The target is a protein-tyrosine-phosphatase from Cytophagia, possibly one domain of a larger protein. The binding site combines a short strand, nearby helices and an acidic loop, and the binder is a 114-residue nanobody. All structures and outcomes here come from computation, and none has been checked by experiment.

Target sequence: MINVLFVCYGNICRSPVAEGVFRVLIDEAGLNEQIQADSAGTASFHIGQLPDRRTRENALEHGLTLSHRARRLIGEDLAQFDYFVAMDETNLEAIEKLNYRSTGLYTTDTIFLLREFDPDVSDQPNVPDPYYEGPEVFEEVYQICLRCCRQLLTYLVQQHNLNERKNARVNE

Starting nanobody sequence: QVQLVETGGGLVQPGGSLRLSCTASGFIFRPFFYTWYRQAPGKQRELVAVIAVKVGLANYTDSVRGRFTISRDNTKNMVYLQMNSLKPEDTAVYYCNVYGSTSWGQGTQVTVSS

Here is the predicted structure of the unmutated complex.
């Protein structure tokens, strides 16, 4: 089982969308028994809450129901999850600091920014935080998550030789 | 202090190929992205290609997609641009850079002319 954790600040506007989108993609690829996803936040302010209502409404317009309740990123996550995917550079730094405090070691091989998987030509490494913004930014977050999670799934399939098709060529 | 050294430019006929190289140094942390830009005379510098350093995912502007290939060697902190099927419109000074740097190298001139 490959366990993937998406991380943002509050765990209400960005990482739940990435988790939700990724779960749909995993299901569509028939990989539910091989990959699991969760999300967490670097702050405690929203623990126990559903995603922001605007986030939930935007996701629902795309047929996605978000039921994750916010939780804090904790040291135990470093042992339970194989991959950590941060929404922005601040979230990434928080994961790296927690990893160092918990293990005494620094590792970056399985800690990513989501937008490292962005197939659009861009040098922007961060998913924008929509919390203080209008509806267009919530849609932007959804679209970034969708296109990046598609590439993340492709990456994991290749890295772990998952979902090999009977009619696929050997070089796939 | 980030330092960037581009090489491999030259004069080539239309349809020809060139391979550009860039050595990047002076960064504290490995960058998220290597990029190639180009600047034609009288024009603004434009993004050509980007590669995510860790995962190796490459992306291109439409004008070069299918003709140019960006790649990197993380052990040497080098980035490359393989340019095939070159056109006169590709004539420019080519620059590499890394995310977060405001420093630029001298660039390398590519001239595509019959």
């Amino acid at each position: 089982m490959i366990n993937v954790l998406f991380v943002c600040y509050g765990n209400i506007c960005r990482s739940p969308v990435a988790e939700g989108v990724f779960r749909v993609l995993i299901d569509e690829a028939g990989l539910n028994e091989q990959i699991q996803a969760d999300s967490a936040g670097t702050a405690s302010f929203h623990i126990g809450q559903l995603p922001d209502r605007r986030t939930r409404e935007n996701a629902l317009e795309h047929g996605l129901t978000l039921s994750h309740r916010a939780r804090r990123l904790i040291g135990e996550d470093l042992a339970q999850f194989d991959y950590f995917v941060a929404m922005d550079e601040t979230n990434l730094e928080a994961i790296e600091k927690l990893n160092y405090r918990s293990t005494g070691l620094y590792t970056t091989d399985t800690i990513f920014l989501l937008r490292e998987f962005d197939p659009d030509v861009s040098d922007q490494p961060n998913v924008p935080d929509p919390y203080y913004e209008g509806p267009e930014v919530f849609e932007e977050v959804y679209q970034i998550c969708l296109r990046c999670c598609r590439q993340l799934l492709t990456y994991l399939v290749q890295q772990h030789n998952l979902n090999e098709r009977k009619n696929a060529r050997v070089n796939e | 202090q980030v330092q960037l050294v581009e090489t491999g430019g030259g004069l080539v006929q239309p349809g020809g190929s060139l391979r550009l190289s860039c050595t990047a140094s002076g960064f504290i942390f490995r960058p998220f992205f290597y990029t190639w830009y180009r600047q034609a005379p009288g024009k603004q510098r434009e993004l050509v290609a980007v590669i995510a350093v860790k995962v190796g995912l490459a992306n291109y502007t439409d004008s070069v997609r299918g003709r140019f290939t960006i790649s990197r060697d993380n052990t040497k902190n080098m980035v490359y641009l393989q340019m095939n099927s070159l056109k006169p419109e590709d004539t420019a000074v080519y620059y590499c850079n890394v995310y977060g740097s405001t420093s630029w190298g001298q660039g390398t001139q590519v001239t595509v002319s019959s």

Numbering runs sequentially along each chain, not by an antibody scheme. On the target, the strand spans Ile111 to Leu113. It leads into a helical turn from Arg115 to Phe117 and then a loop from Asp118 to Pro125, while other helices contribute Glu89, Leu92, Gln151 and Tyr155. Each candidate is built on and compared with the template, meaning the best design so far, which is initially the starting nanobody.

The first candidate carries Y99T in CDR3, where the binder's Tyr99 hydrogen-bonds to target Glu89 and packs against Glu89 and Pro125. The mutant looks like an improvement in predicted binding and becomes the template. Thr99 has no steady target contact, but binder Arg30 gains a salt bridge to target Glu96, and binder Leu47 now meets target Ser122. Removing the bulky ring may let the rest of the nanobody settle more favorably.

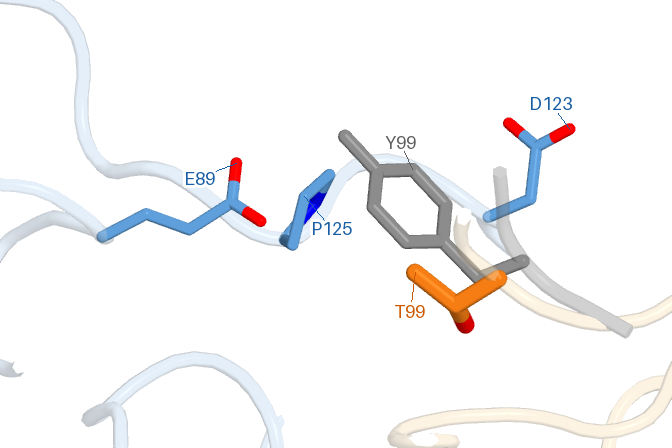
Y99T beside target Glu89, Asp123 and Pro125, with the old side chain gray, the new one orange and target residues blue. These views use one predicted model apiece and draw its polar contacts as dashes; the description keeps to bonds found in a majority of the models.

The replacement F33Y adds a hydroxyl to binder Phe33, a CDR1 residue lying against target Arg115, Glu116, Asp123 and Pro125. The predicted change in binding is a decrease, and the template stands. Tyr33 hydrogen-bonds to the Arg115 backbone but no longer packs on that residue. The new bond may not repay the cost of fitting a polar group into this space.

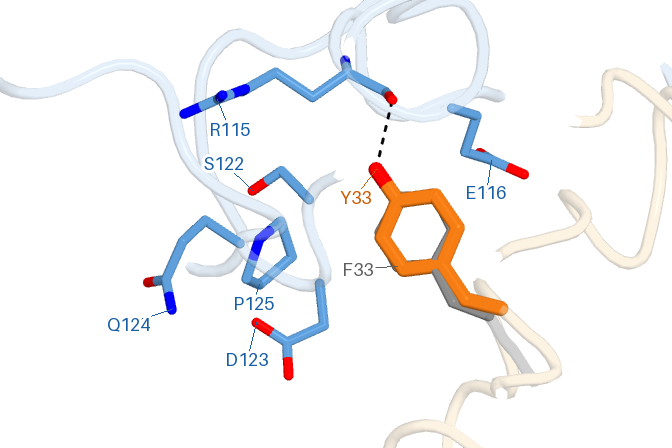
F33Y with target Arg115, Glu116, Asp123 and Pro125.

Consider F33T with V50S, which replaces the same ring along with a CDR2 valine that rests on target Val121. The pair is predicted to worsen binding greatly. Thr33 only grazes target Ser122, and Ser50 only brushes Val121 and Ser122. Binder Tyr37 and Leu47 gain packing on target Asp123, while Thr61 loses Val121. The loss of nonpolar bulk is a likely cause, although the two replacements cannot be separated.

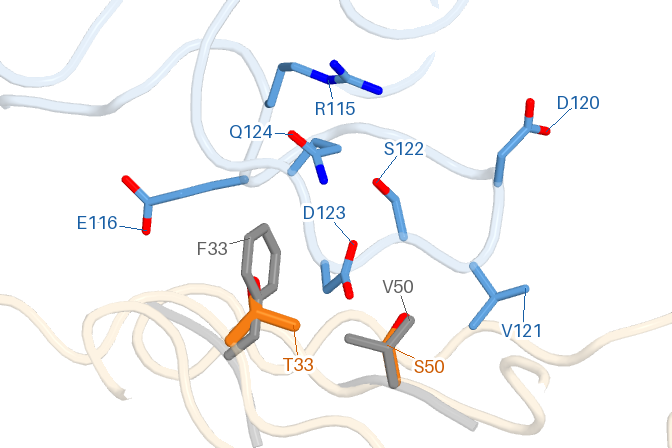
F33T and V50S with target Arg115, Glu116, Val121 and Ser122.

The next candidate combines P31R, V53P and T99Y at binder positions that have no steady target contact in the template. In the model it looks like a large step backward. Arg31 forms a salt bridge to target Glu96, Pro53 packs on Glu116, and Tyr99 returns to Glu89 and Pro125. Binder Lys54 also pairs with Glu116. However, binder Arg30 loses Glu96, and Phe32 leaves target Leu92 and Leu113. The added contacts may come at the expense of better ones.

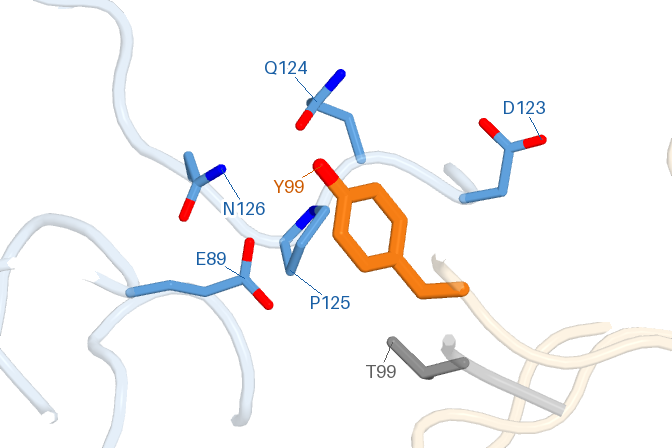
T99Y with target Glu89, Asp123 and Pro125.

F32Y and F33E alter both CDR1 phenylalanines, of which Phe32 covers target Glu89, Leu92, Leu113 and Glu116, and Phe33 sits between the helical turn and the loop. The computed effect on binding is a large decrease. The complex cannot be placed with confidence, so no new contacts can be assigned. A carboxylate near target Glu116 and Asp123 would plausibly be repelled, but the tyrosine may also contribute.

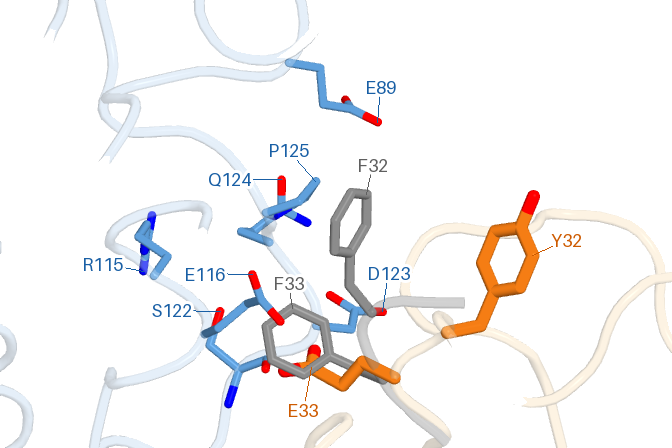
F32Y and F33E, laid onto the earlier design's pose, with target Glu89, Glu116, Asp123 and Pro125.

In CDR2, L57D replaces a binder leucine that packs on target Phe117. This replacement is predicted to weaken binding sharply. Asp57 keeps no steady contact with the target. A short, charged side chain is a poor partner for an aromatic face, and the nearby target acids Glu116 and Asp118 may disfavor it further.

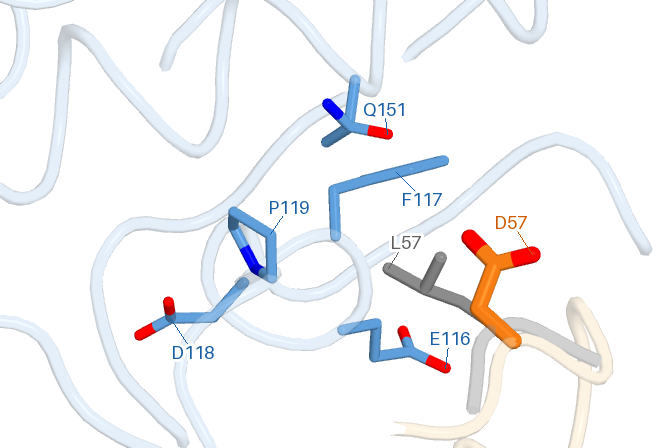
L57D with target Glu116, Phe117 and Asp118.

Another candidate joins R30K, F33Y and N59G. Binder Arg30 pairs with target Glu96, Phe33 packs from Arg115 to Pro125, and Asn59 hydrogen-bonds to the Asp118 backbone while lying along Pro119, Asp120 and Val121. As modelled, the mutant is a major setback. Lys30 loses the salt bridge, Tyr33 again bonds to the Arg115 backbone, and Gly59 scarcely reaches the loop, although binder Leu57 picks up Pro119. The drop exceeds that of F33Y alone, suggesting an added cost at position 30, 59 or both.

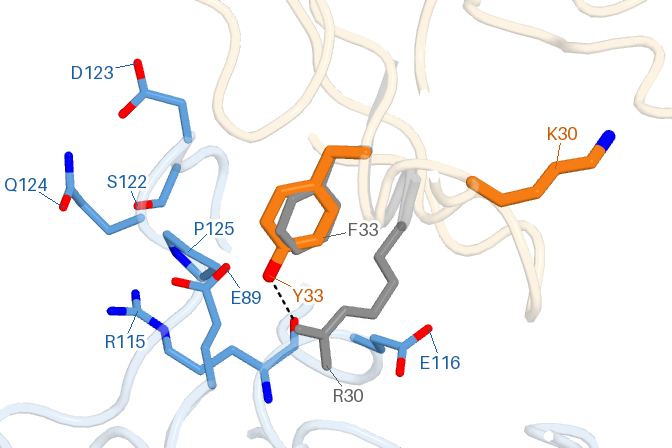
F33Y and R30K with target Glu89, Arg115, Glu116 and Asp123.

V55I lengthens a CDR2 side chain that sits against target Phe112, Phe117 and Tyr155. Predicted binding shows essentially no change, and the replacement is not carried forward. Ile55 touches the same aromatic residues. This patch seems to accept either branched aliphatic side chain, with little to gain from the extra carbon.

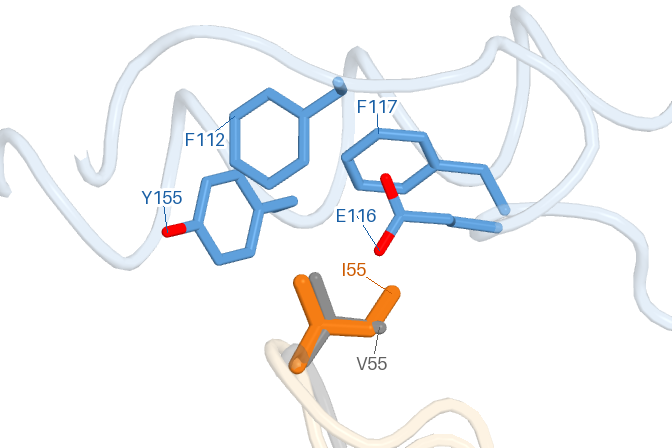
V55I with target Phe112, Phe117 and Tyr155.

Now take F33M, V55I and L57S together, which alter the binder's ring beside target Glu116 and Pro125, its valine on the aromatic patch and its leucine on Phe117. The combination is expected to bind much more weakly. No reliable pose emerges. Because V55I is neutral alone, the likelier causes are the flexible methionine, the small polar serine or both.

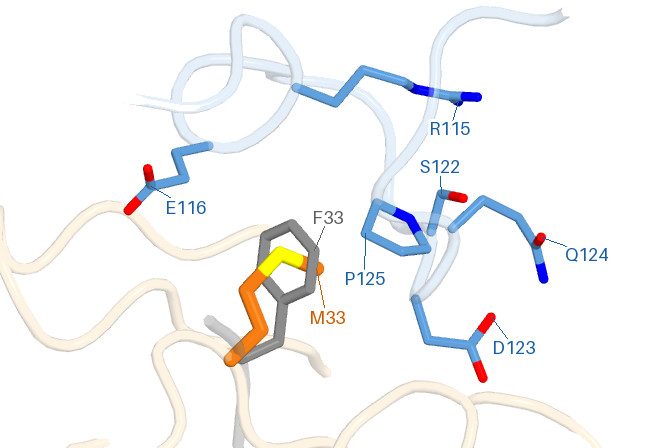
F33M, laid onto the earlier design's pose, with target Arg115, Glu116, Asp123 and Pro125.

L57W puts a large aromatic side chain in place of the binder leucine on target Phe117. The prediction makes this a substantial step backward. Trp57 reaches Phe117, Gln151 and Tyr155, but its neighbors are disturbed. Binder Asn59 trades its backbone hydrogen bond from Asp118 to Pro119 and stops packing on Pro119, and Thr61 loses Val121. The indole may be too large to fit without prying the nanobody from the loop.

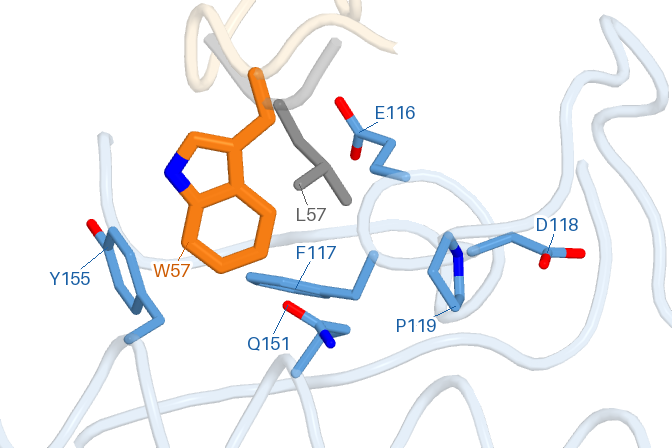
L57W with target Phe117, Pro119, Gln151 and Tyr155.

F32L and L57Q change the binder ring that covers target Glu89, Leu92, Leu113 and Glu116, together with the leucine on Phe117. The computed result is a decrease in binding. Leu32 retains only Glu89, and Gln57 makes glancing contacts around Phe117. Binder Phe33 also loses target Asp123, and Val55 loses Tyr155. Looser packing at either replaced position could account for the result.

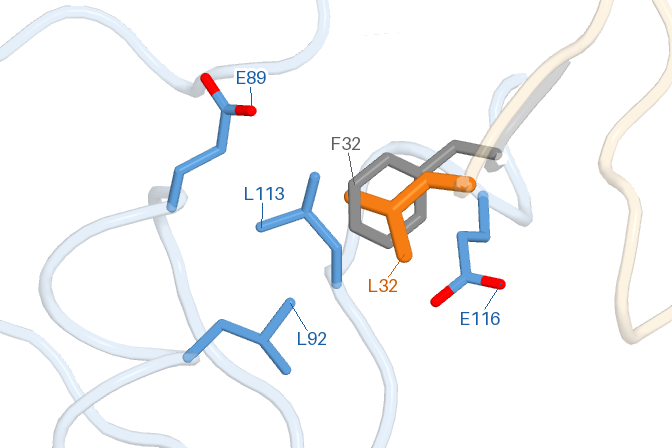
F32L with target Glu89, Leu92, Leu113 and Glu116.

Consider R30S with F33I, replacing the binder's partner for target Glu96 and its ring between Arg115 and Pro125. These are predicted to reduce binding severely. Ser30 has no stable contact, and Ile33 keeps only Glu116. Binder Tyr37 gains packing on Asp123, but Asn59 loses Asp118 and Pro119, and Thr61 loses Val121. Hydrophobicity alone may be insufficient at position 33, though the missing arginine confounds that reading.

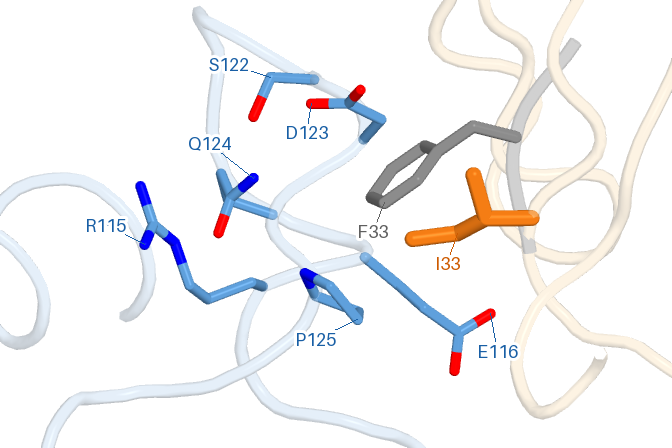
F33I with target Arg115, Glu116, Asp123 and Pro125.

The following candidate carries F32I, K54V and N59D. Binder Phe32 covers target Leu92, Leu113 and the adjacent glutamates, Lys54 hydrogen-bonds to the Ile111 backbone and packs on Phe112, and Asn59 binds the Asp118 backbone. Its predicted binding looks far worse. The pose shifts, leaving Ile32 on Leu113 and Glu116, Val54 on Phe112 and Tyr155, and Asp59 on Val121 alone. Binder Arg30 switches from Glu96 to Glu116. Both backbone bonds are gone, and removing a positive charge while adding a negative one probably suits this acidic surface poorly.

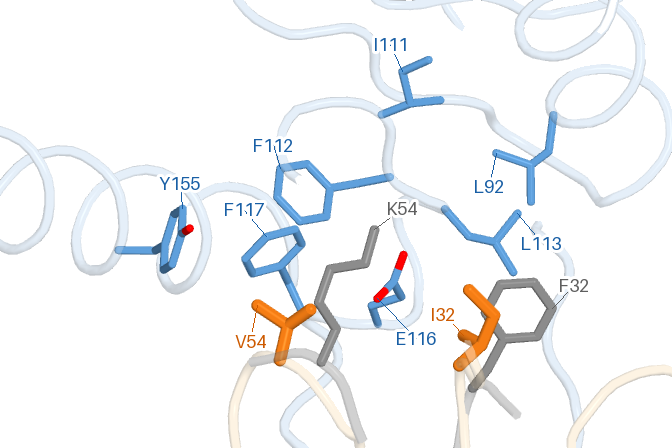
K54V and F32I with target Leu92, Ile111, Phe112 and Leu113.

K54H alone replaces the binder lysine that reaches the target's Ile111 backbone alongside Phe112. The modelled change in binding is a decrease. His54 packs on Phe112 and Glu116 but makes no hydrogen bond to the strand. Elsewhere, binder Leu47 gains Asp123 and Thr61 loses Val121. Histidine is shorter and mostly uncharged, so it probably cannot stand in for the lysine's terminal amine.

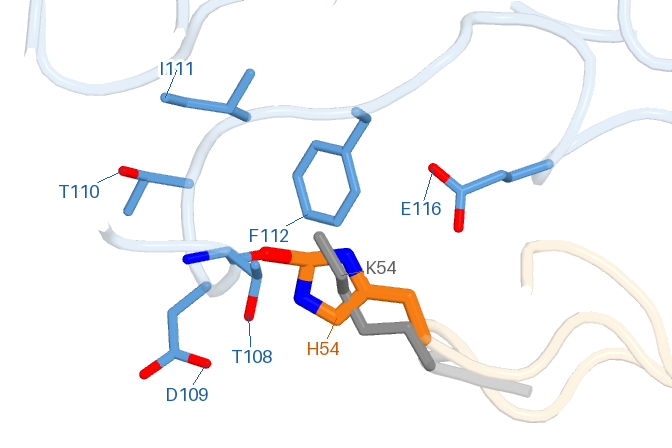
K54H with target Ile111, Phe112 and Glu116.

R30G removes the CDR1 side chain that forms the salt bridge to target Glu96. This replacement is expected to worsen binding. Gly30 makes no lasting contact, binder Phe33 loses target Asp123, and Thr61 loses Val121. The cost may reflect the missing charge, the greater backbone flexibility of glycine or both.

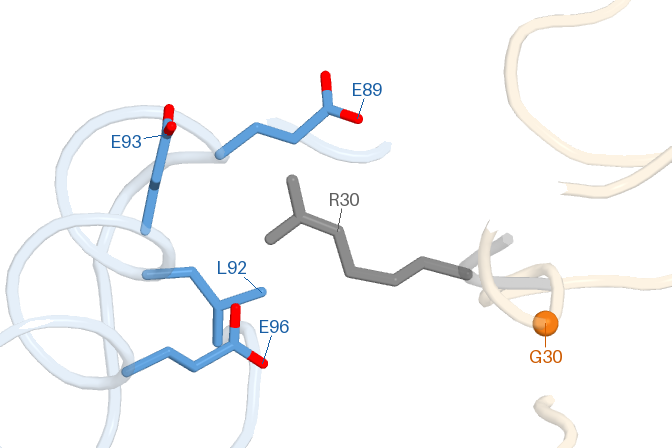
R30G with target Glu89, Glu93 and Glu96.

V55Y introduces a ring where the binder's valine meets target Phe112, Phe117 and Tyr155. By prediction, the mutant is a long step backward. Tyr55 keeps Phe117 and Tyr155 but loses Phe112. Since isoleucine is tolerated here, the patch appears to prefer a compact side chain that fits among its rings over another ring.

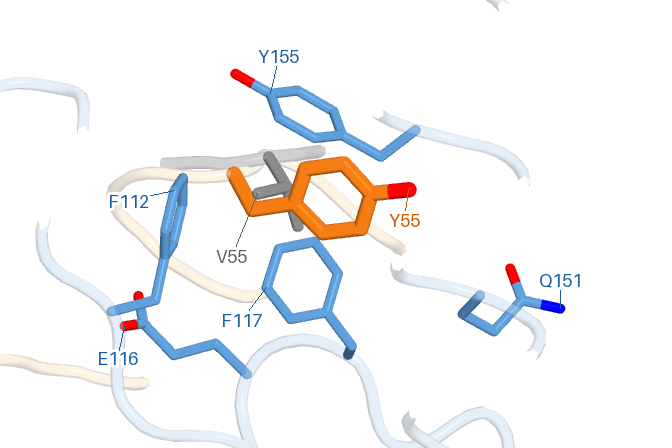
V55Y with target Phe112, Phe117 and Tyr155.

F32Q, V55I and N59R together change the binder's ring over target Leu92 and Leu113, its valine on the aromatic patch and its asparagine on the Asp118 backbone. The predicted change in binding is an increase, and this candidate becomes the template. Gln32 keeps Leu92, Leu113 and Glu116, and Ile55 keeps the valine's contacts. Arg59 hydrogen-bonds to the backbones of both Arg115 and Asp118. Binder Tyr37 and Leu47 gain packing on Asp123 and Lys54 on Asp109, while Phe33 loses Asp123 and Arg30 loses Glu96, showing that this salt bridge is dispensable here. A long, positive donor plausibly suits the acidic loop, but no candidate isolates N59R or F32Q.

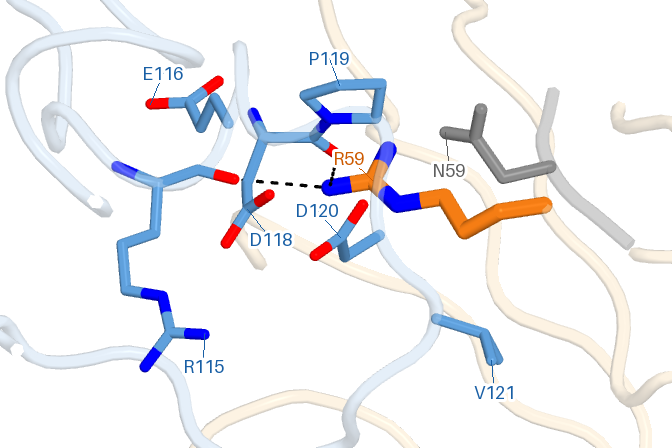
N59R with target Arg115, Asp118, Asp120 and Val121.

Take next A52S with G100S, where binder Ala52 in CDR2 packs on target Glu116 and Gly100 in CDR3 has no steady contact. The pair is predicted to improve binding and is carried forward. Ser52 keeps the packing and adds a hydrogen bond to the Glu116 backbone, while Ser100 hydrogen-bonds to target Glu89. Each hydroxyl seems to find a partner without adding much bulk, although their separate contributions are unknown.

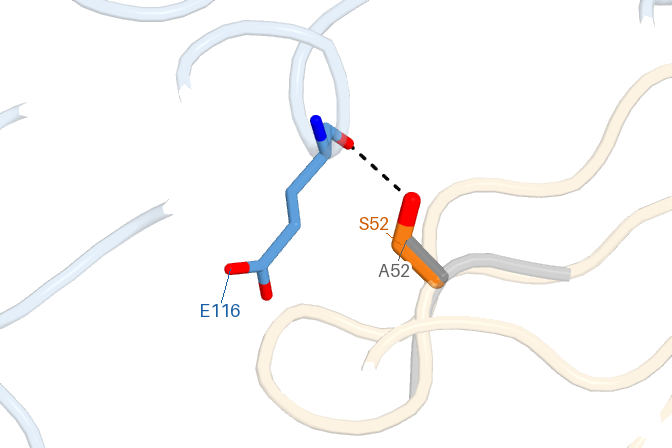
A52S with target Glu116.

This last candidate is the best design overall and carries F32Q, A52S, V55I, N59R, Y99T and G100S. Its interface is modelled with confidence, and its predicted binding is far better than that of the starting nanobody.

Final nanobody sequence: QVQLVETGGGLVQPGGSLRLSCTASGFIFRPQFYTWYRQAPGKQRELVAVISVKIGLARYTDSVRGRFTISRDNTKNMVYLQMNSLKPEDTAVYYCNVTSSTSWGQGTQVTVSS

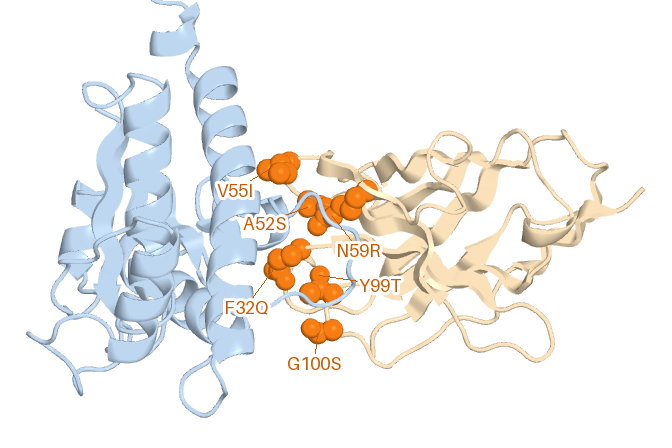
The whole final complex, with the target pale blue, the binder pale orange and side chains that differ from the start as orange spheres.

Against this target, the predictions favor well-fitted nonpolar side chains at the center of the interface. Binder position 33 is best served by phenylalanine against target Arg115, Glu116 and Pro125. Position 55 takes valine or isoleucine among Phe112, Phe117 and Tyr155, and position 57 takes leucine on Phe117. Around these, the predictions favor hydrogen-bond donors that reach the target's backbone: Lys54 to Thr108 and Ile111 and, as parts of combined replacements, Ser52 to Glu116 and Arg59 to Arg115 and Asp118. Framework residues Tyr37, Leu47 and Thr61 hold the target's loop from Val121 to Asp123.

At the edges, the modelled preference is for threonine over tyrosine at binder position 99, with Ser100 able to bond to target Glu89. Position 32 can be phenylalanine or glutamine, both of which cover Leu92 and Leu113, and Arg30 is worth keeping even though its salt bridge does not persist. The predictions argue against adding acidic side chains near the target's helical turn and loop, placing large rings at 55 or 57, shortening Lys54, and replacing Phe33, even with tyrosine.